Point mutations in a minibinder against a Pseudomonadota terminase

The target was a terminase from Pseudomonadota, or possibly one domain of it: MRTMNYADWMKEGIRRFGPDQMDWRFVCPSCGHIANLQDWKDAGASSRQAAFSCVGRYLNDPVVSKNTFKNTGGPCDYAGGGLIGLNPVEIVMEGERNTRVFEFADA

The starting design was a 71-residue minibinder: GRARLERRLRRIVARVAREHPPEDGWDRFIFRSLVVYLFLNADAGMAALSDEEIYERFAAFWLRARERHRQ

The predicted pose of the binder on its target:
């Protein structure tokens, strides 16, 4: 796990993907699935779930559970707030609770 | 300095939010990310612009992003 302050995390995302955060791509730590934030929105997830729980949780497809923890390319039903916390990046928020999120995908 | 520019930016952001409010959770997420982007780019060049010029640039950026990501 690595720790980034929020400003540095934002700068890295902008460097990789540009200033529109909805284009930013993330890797699920459970199954390896790559999605951008628009994919979570399109699947019906809230913004708080993007890059936190796998997009597969919101796709209404029961076979996604077969991918969870299996590094298959997913998607899967991994939940970031569950008992097994795999999210590798801790973002330090000044004046707020820190959050743990998915790693950026390669640009 | 910087503190003065940030006070100017907070007023401008509040004006844009009042005039073009984010309407749901994804709108608020996008708007907040653009506010962070604005503050990350706060420098002497931005400080030299008038409040109205900064307002017009930021409002246009917000409205374009909102339209791009809405149905």
């Amino acid at each position: 796990m690595r720790t980034m302050n929020y400003a540095d995390w934002m700068k890295e995302g902008i460097r990789r993907f540009g200033p529109d955060q909805m284009d930013w791509r993330f890797v699920c730590p459970s199954c390896g699935h790559i999605a951008n934030l628009q994919d979570w929105k399109d699947a019906g997830a809230s913004s708080r779930q993007a890059a936190f729980s796998c997009v597969g949780r919101y796709l209404n497809d029961p076979v996604v559970s077969k991918n969870t923890f299996k590094n298959t390319g997913g998607p899967c039903d991994y939940a970031g707030g569950g008992l097994i916390g795999l999210n590798p990046v801790e973002i330090v928020m000044e004046g707020e609770r820190n959050t743990r999120v998915f790693e950026f995908a390669d640009a | 300095g910087r503190a003065r520019l940030e006070r100017r930016l907070r007023r401008i952001v509040a004006r844009v939010a009042r005039e073009h409010p984010p309407e749901d959770g994804w709108d608020r997420f996008i708007f907040r990310s653009l506010v962070v982007y604005l503050f990350l780019n706060a420098d002497a060049g931005m400080a030299a612009l008038s409040d109205e010029e900064i307002y017009e640039r930021f409002a246009a950026f917000w409205l374009r992003a909102r339209e791009r990501h809405r149905q």

The site on the target included a largely nonpolar stretch of helix (Y6, M10, K11 and I14), a segment from P19 to W24 bearing the acidic D20 and D23, and a region running from L37 to A50. The binder faced it with helix 2, which carried W26, F29, I30, S33, V36, Y37 and L40, and with helix 4, which carried R68 and H69. All structures and effects on binding were computed rather than measured, and are best read as plausible estimates. Each variant was made from the best design so far and compared with it.

(1) With I30E introduced, the predicted affinity of the binder for the target fell. I30, in helix 2, had rested against target M22, and the glutamate variant could not be placed reliably on the target. A carboxylate was probably a poor partner for the nonpolar methionine side chain. Isoleucine was kept.

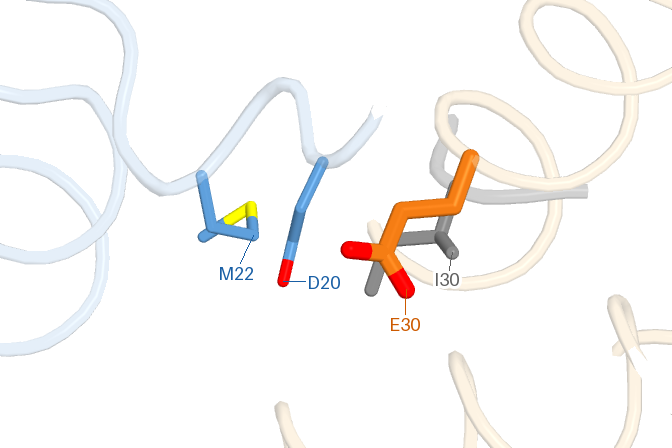
I30E is shown beside target D20 and M22, with the old side chain in gray, the new one in orange and target residues in blue. In every panel, a dashed line is a polar contact in that particular model; the text counts only contacts that most of the models share.

(2) According to the prediction, the Y37E variant bound the target less well than the starting design. The tyrosine, further along helix 2, had covered target I14 and P19, and no dependable complex emerged without it. Both are nonpolar residues that presumably suited an aromatic ring better than a shorter, charged side chain. The mutation was discarded.

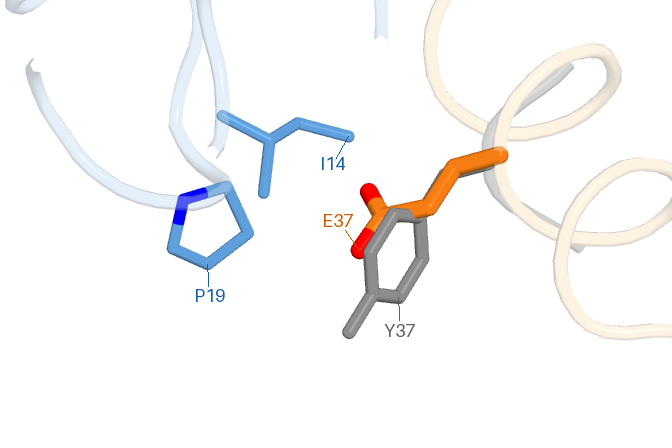
Y37E is shown with target I14 and P19.

(3) In the prediction, W26L made the binder far worse at holding the target. W26, in helix 2, had sat among target M22, W40, K41, S46 and S47 and formed a hydrogen bond to the backbone of A45. With leucine, the binding arrangement was uncertain. Leucine is also hydrophobic, so the loss suggested a need for a broad, flat ring. Tryptophan stayed.

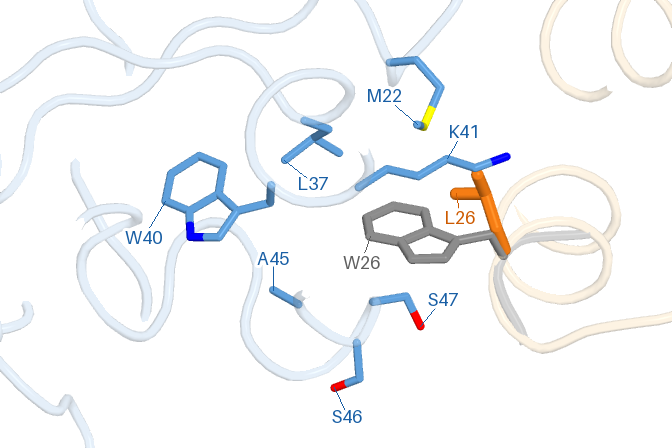
W26L is overlaid on the earlier design's pose, among target residues including M22, W40, K41 and A45.

(4) With W26M in place, the computed affinity dropped sharply, and the model found no convincing way to seat the binder. Methionine is flexible and can adapt to many nonpolar pockets, but its thin chain probably could not fill the space that the indole ring had occupied beside target M22, W40 and K41. It was not adopted.

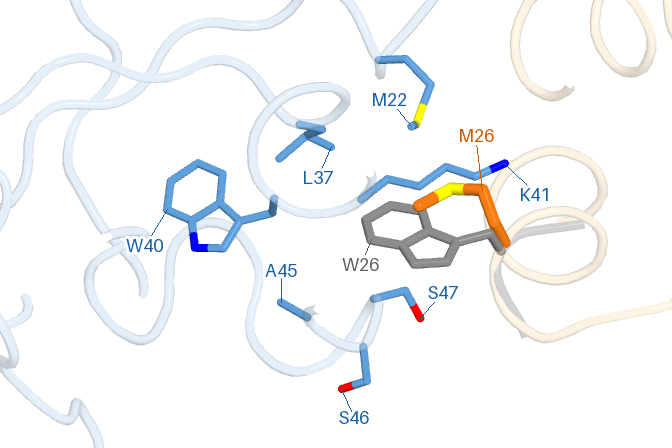
W26M is overlaid on the earlier design's pose, near target M22, W40, K41 and S47.

(5) The H69Y variant was predicted to bind more weakly than the starting design. H69, in helix 4, had formed hydrogen bonds to target D20 and Q38, lain against D20 and M22, and made a backbone hydrogen bond with K41. The variant's placement was unresolved. Tyrosine is longer and may have been unable to reproduce the compact imidazole's hydrogen-bonding geometry. Histidine was retained.

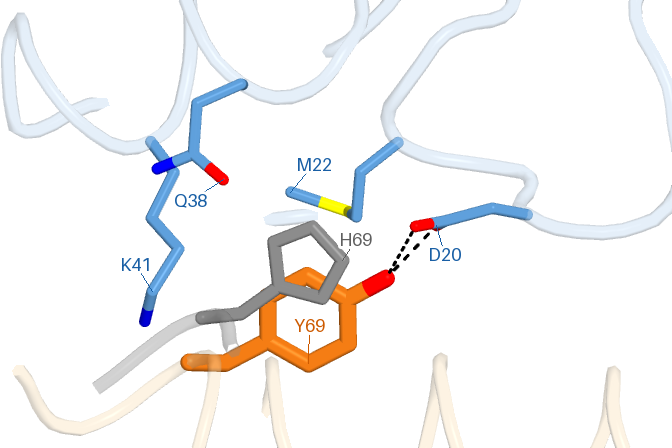
H69Y is shown with target D20, M22, Q38 and K41.

(6) According to the prediction, S33D left the binder much less able to hold the target. The small serine in helix 2 had fitted against target Q21, whereas aspartate gave no well-defined complex. Added bulk in a close-fitting spot was a plausible cause, perhaps compounded by a negative charge near the target's acidic segment. Serine stayed.

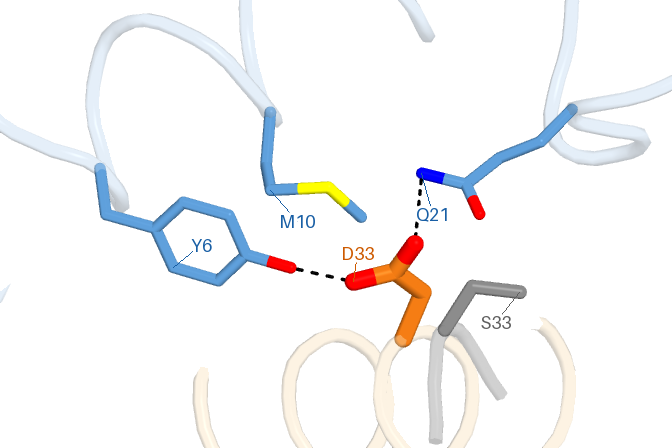
S33D is shown with target Y6, M10 and Q21.

(7) Introducing W26D caused a large fall in predicted affinity, and the binder's position on the target became uncertain. Aspartate offers almost none of the surface that tryptophan had presented to target M22 and W40. Any attraction to the nearby target K41 apparently did not make up for the missing ring, and the variant was dropped.

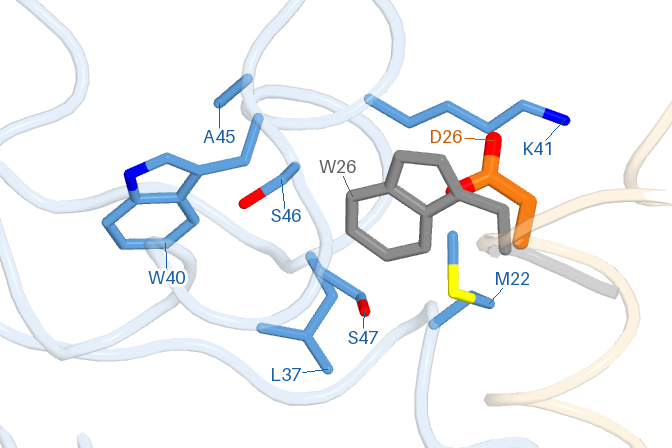
W26D is superimposed on the earlier design's pose, beside target M22, W40 and K41.

(8) The W26E variant was predicted to bind far worse than the starting design. Glutamate reaches further than aspartate, but it too yielded no trustworthy arrangement. Because nonpolar and acidic replacements had all fared badly, losing the ring beside target M22 and W40 seemed a better common explanation than charge. The starting design remained the best so far.

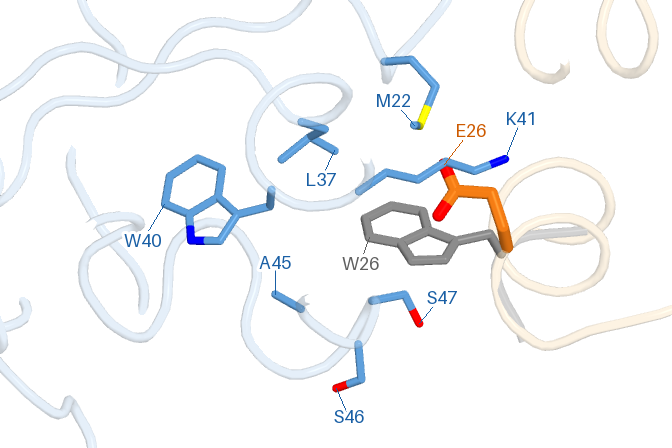
W26E is superimposed on the earlier design's pose, with target M22, W40, K41 and S46.

(9) In the prediction, R68K made the binder far better at holding the target. R68, in helix 4, had formed salt bridges with target D20 and D23, and lysine kept the same partners. Its smaller charged group may have fitted this acidic patch more easily, but the contacts did not explain so large a gain. R68K was carried forward.

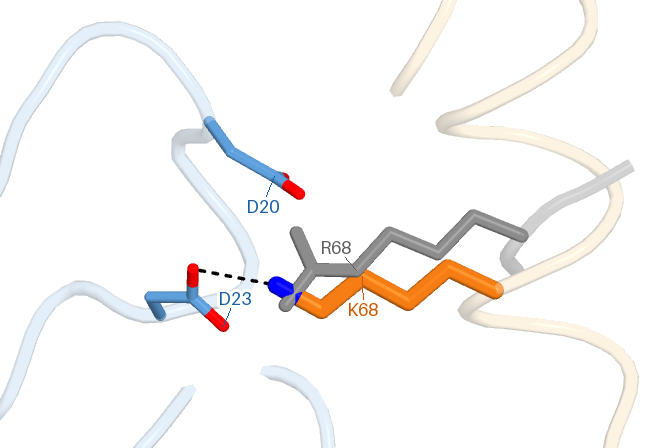
R68K is shown with target D20 and D23.

(10) With S33Y added to the R68K design, the modelled affinity fell. Where serine had touched target Q21, tyrosine also reached M10, P19 and W24 and formed a hydrogen bond to the P19 backbone. Elsewhere, binder W26 gained target A50 and binder L40 shifted from target K11 to M10, while binder F29 and F61 lost target M22 and P19, respectively. The bulky ring appeared to disturb the surrounding fit by more than its new contacts repaid. It was not kept.

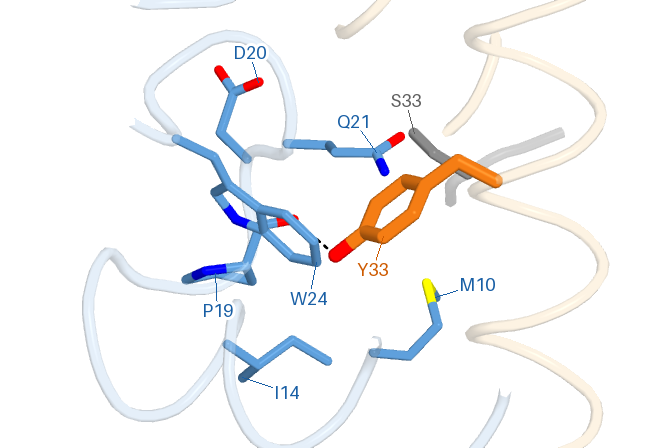
S33Y is shown among target M10, I14, P19, D20, Q21 and W24.

(11) According to the prediction, the W62Y variant bound better than the best design so far. Neither residue at this helix 4 position made a persistent contact with the target, so direct contacts did not account for the gain. An indirect effect on how the binder's helices sat together was possible. W62Y was carried forward alongside R68K.

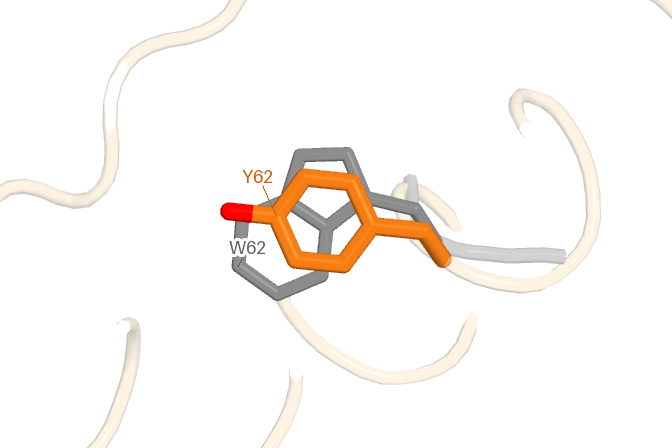
W62Y is shown with no target residue close enough to be drawn.

(12) The reversion K68R made the binder worse at holding the target in the model. In the design carrying W62Y, K68 had paired only with target D23, whereas arginine bridged to D20 as well. The added salt bridge thus brought no net benefit. Lysine was favored with either residue at position 62, for reasons the contacts did not reveal, and was retained.

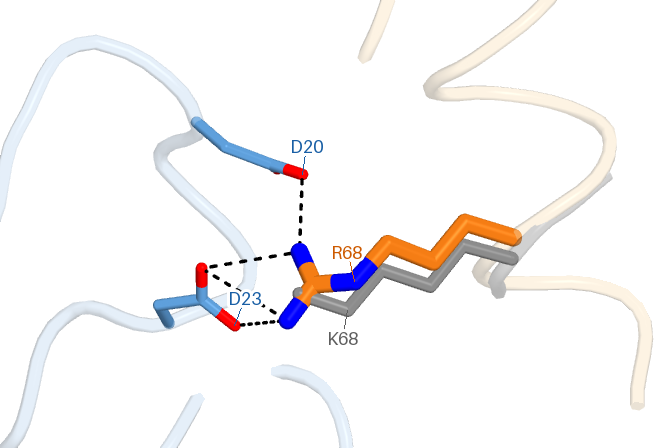
K68R is shown beside target D20 and D23.

(13) With W26L introduced into the design carrying R68K and W62Y, predicted affinity again fell steeply. Tryptophan had still occupied its site by target M22, W40 and K41, hydrogen-bonded to the A45 backbone, and the leucine variant had no clear binding mode. The gains in helix 4 evidently did not relieve the need for the ring, and W26 stayed.

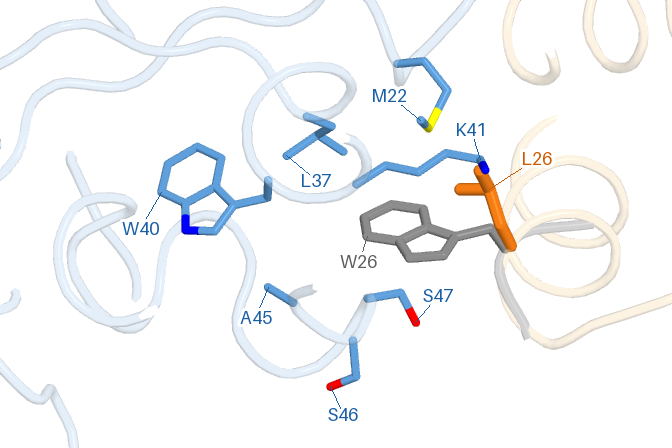
W26L is laid onto the earlier design's pose, next to target M22, W40, K41 and A45.

(14) The S33L variant was predicted to bind far more weakly than the best design so far. Replacing the serine next to target Q21 left the complex poorly defined. Acidic, aromatic and aliphatic replacements had now all lost ground, which pointed to limited room. Tyrosine may have suffered least because it could reach compensating contacts. Serine was kept.

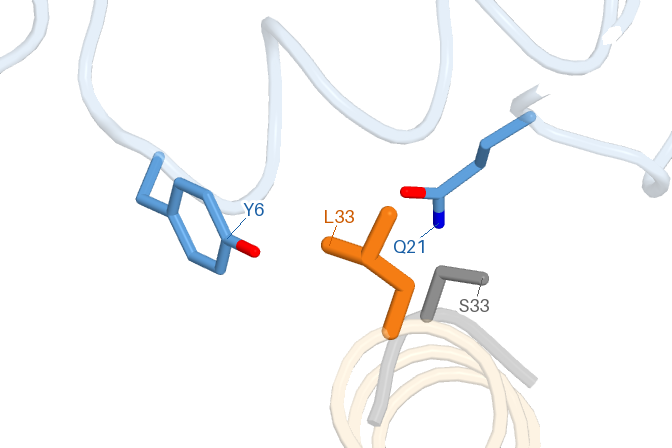
S33L is shown with target Y6 and Q21.

(15) According to the prediction, F29A improved the binder's hold on the target. F29, in helix 2, had touched target Q21, M22, L37 and S47, of which alanine kept only Q21. Binder W26 gained target L37 and A50 but lost its hydrogen bond to A45. Binder S33 gained a hydrogen bond to the target P19 backbone, and binder V36 lost contact with target Y6. Removing the phenyl ring may have let helix 2 settle more favorably. F29A was carried forward with R68K and W62Y.

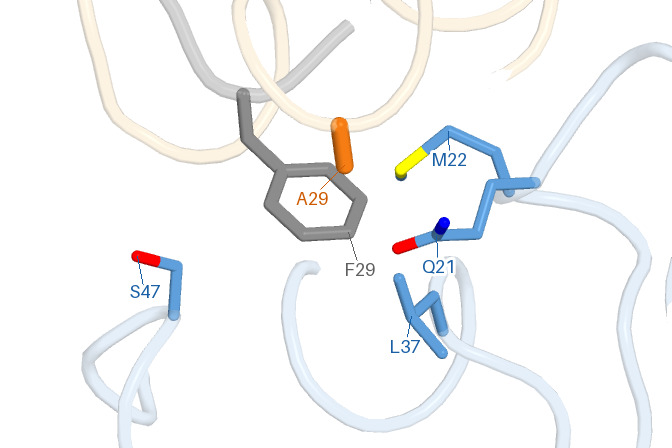
F29A is shown with target Q21, M22, L37 and S47.

(16) With W26F introduced, the predicted affinity held about steady. Phenylalanine preserved the contacts with target M22, W40, K41, S46 and S47, though not those with L37 and A50. Taken with the earlier replacements, this suggested that an aromatic ring mattered more than the full indole, at least in a design containing A29. With no clear gain, tryptophan was retained.

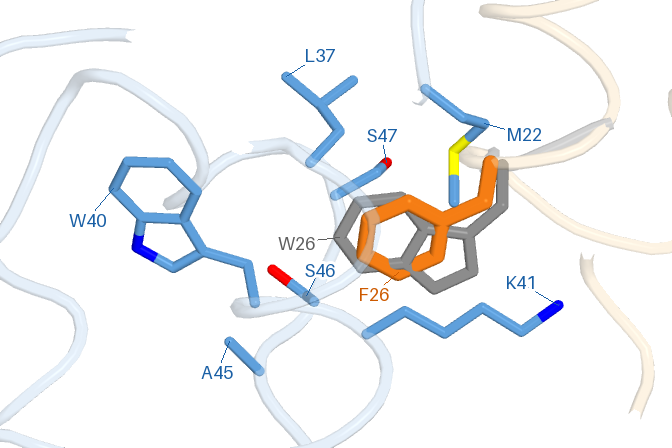
W26F is shown among target M22, L37, W40, K41, A45, S46 and S47.

(17) The A65Q variant was predicted to bind about as well as the best design so far. A65, in helix 4, had only grazed target D20. Glutamine lay against that residue and formed a hydrogen bond to it, and binder L34 also came into contact with it. The cost of ordering and desolvating a flexible polar side chain may have cancelled the benefit. Alanine stayed.

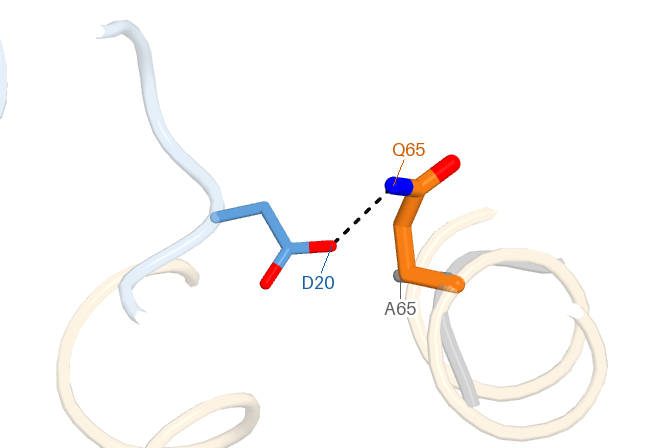
A65Q is shown with target D20.

(18) In the prediction, L34M made the binder no better or worse at holding the target. L34, in helix 2, had leaned on target P19, and methionine kept that contact while extending to D20. These similarly sized nonpolar side chains probably covered the proline equally well. The mutation was not carried forward.

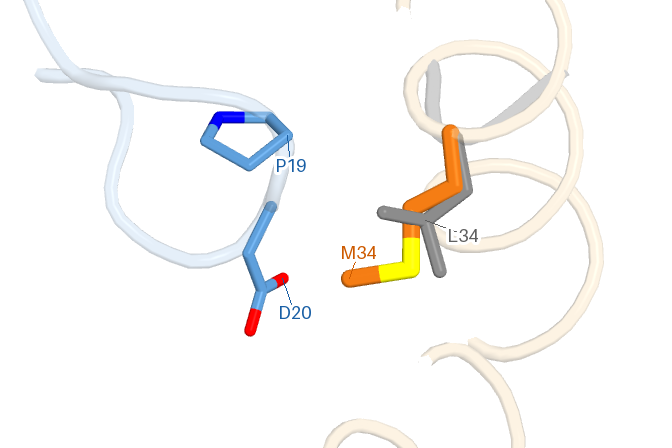
L34M is shown with target P19 and D20.

(19) With F61W in place, the computed affinity was essentially unchanged. Phenylalanine and tryptophan both met target P19 from helix 4. Aromatic faces pair well with proline rings, and the larger indole found no new partner, so phenylalanine appeared sufficient and was kept.

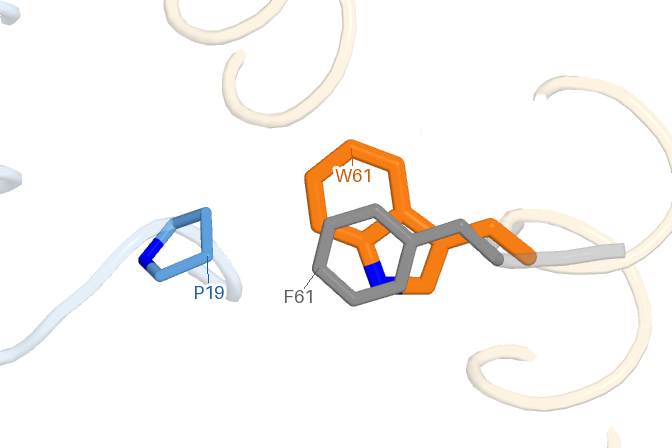
F61W is shown with target P19.

The best design overall was variant 15, which combined F29A, W62Y and R68K. It was predicted to bind far better than the starting design, through an interface modelled with confidence.

Its sequence was: GRARLERRLRRIVARVAREHPPEDGWDRAIFRSLVVYLFLNADAGMAALSDEEIYERFAAFYLRAREKHRQ

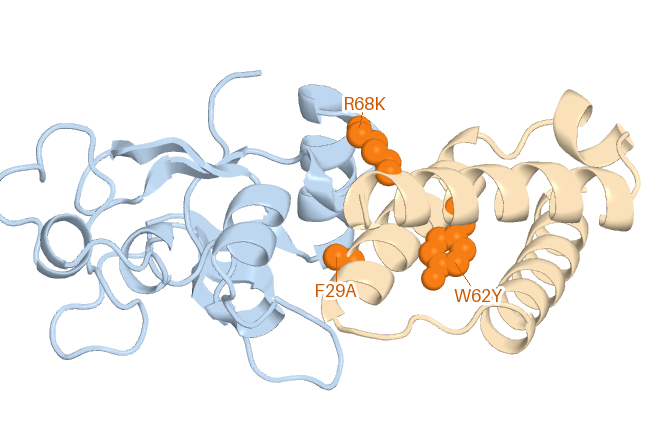
The whole final complex is shown with the target in pale blue, the binder in pale orange and the side chains that differ from the start as orange spheres.

The predictions favored an aromatic anchor at binder position 26, set among target M22, W40, K41, S46 and S47. Tryptophan served throughout, and phenylalanine matched it in the final background. Nearby in helix 2 they favored small residues against target Q21: alanine at 29, and serine at 33, which in the final design formed hydrogen bonds to the target backbone at P19 and Q21. Nonpolar target surface was matched by nonpolar or aromatic binder side chains, with I30 on target M22, Y37 on target I14 and P19, and L34 and F61 on target P19. Binder V36 and L40 also met the target helix bearing M10, K11 and I14, but were not varied.

In helix 4, the predictions favored lysine over arginine at 68, facing target D23, and histidine over tyrosine at 69, by target D20 and Q38. Tyrosine was preferred to tryptophan at 62, despite having no lasting contact with the target. The changes to avoid were aliphatic or acidic residues at 26, glutamate at 30 or 37, and larger side chains at 33. Extra contacts alone did not raise predicted affinity, which seemed to depend more on an aromatic anchor whose neighbors left room for the helix to fit.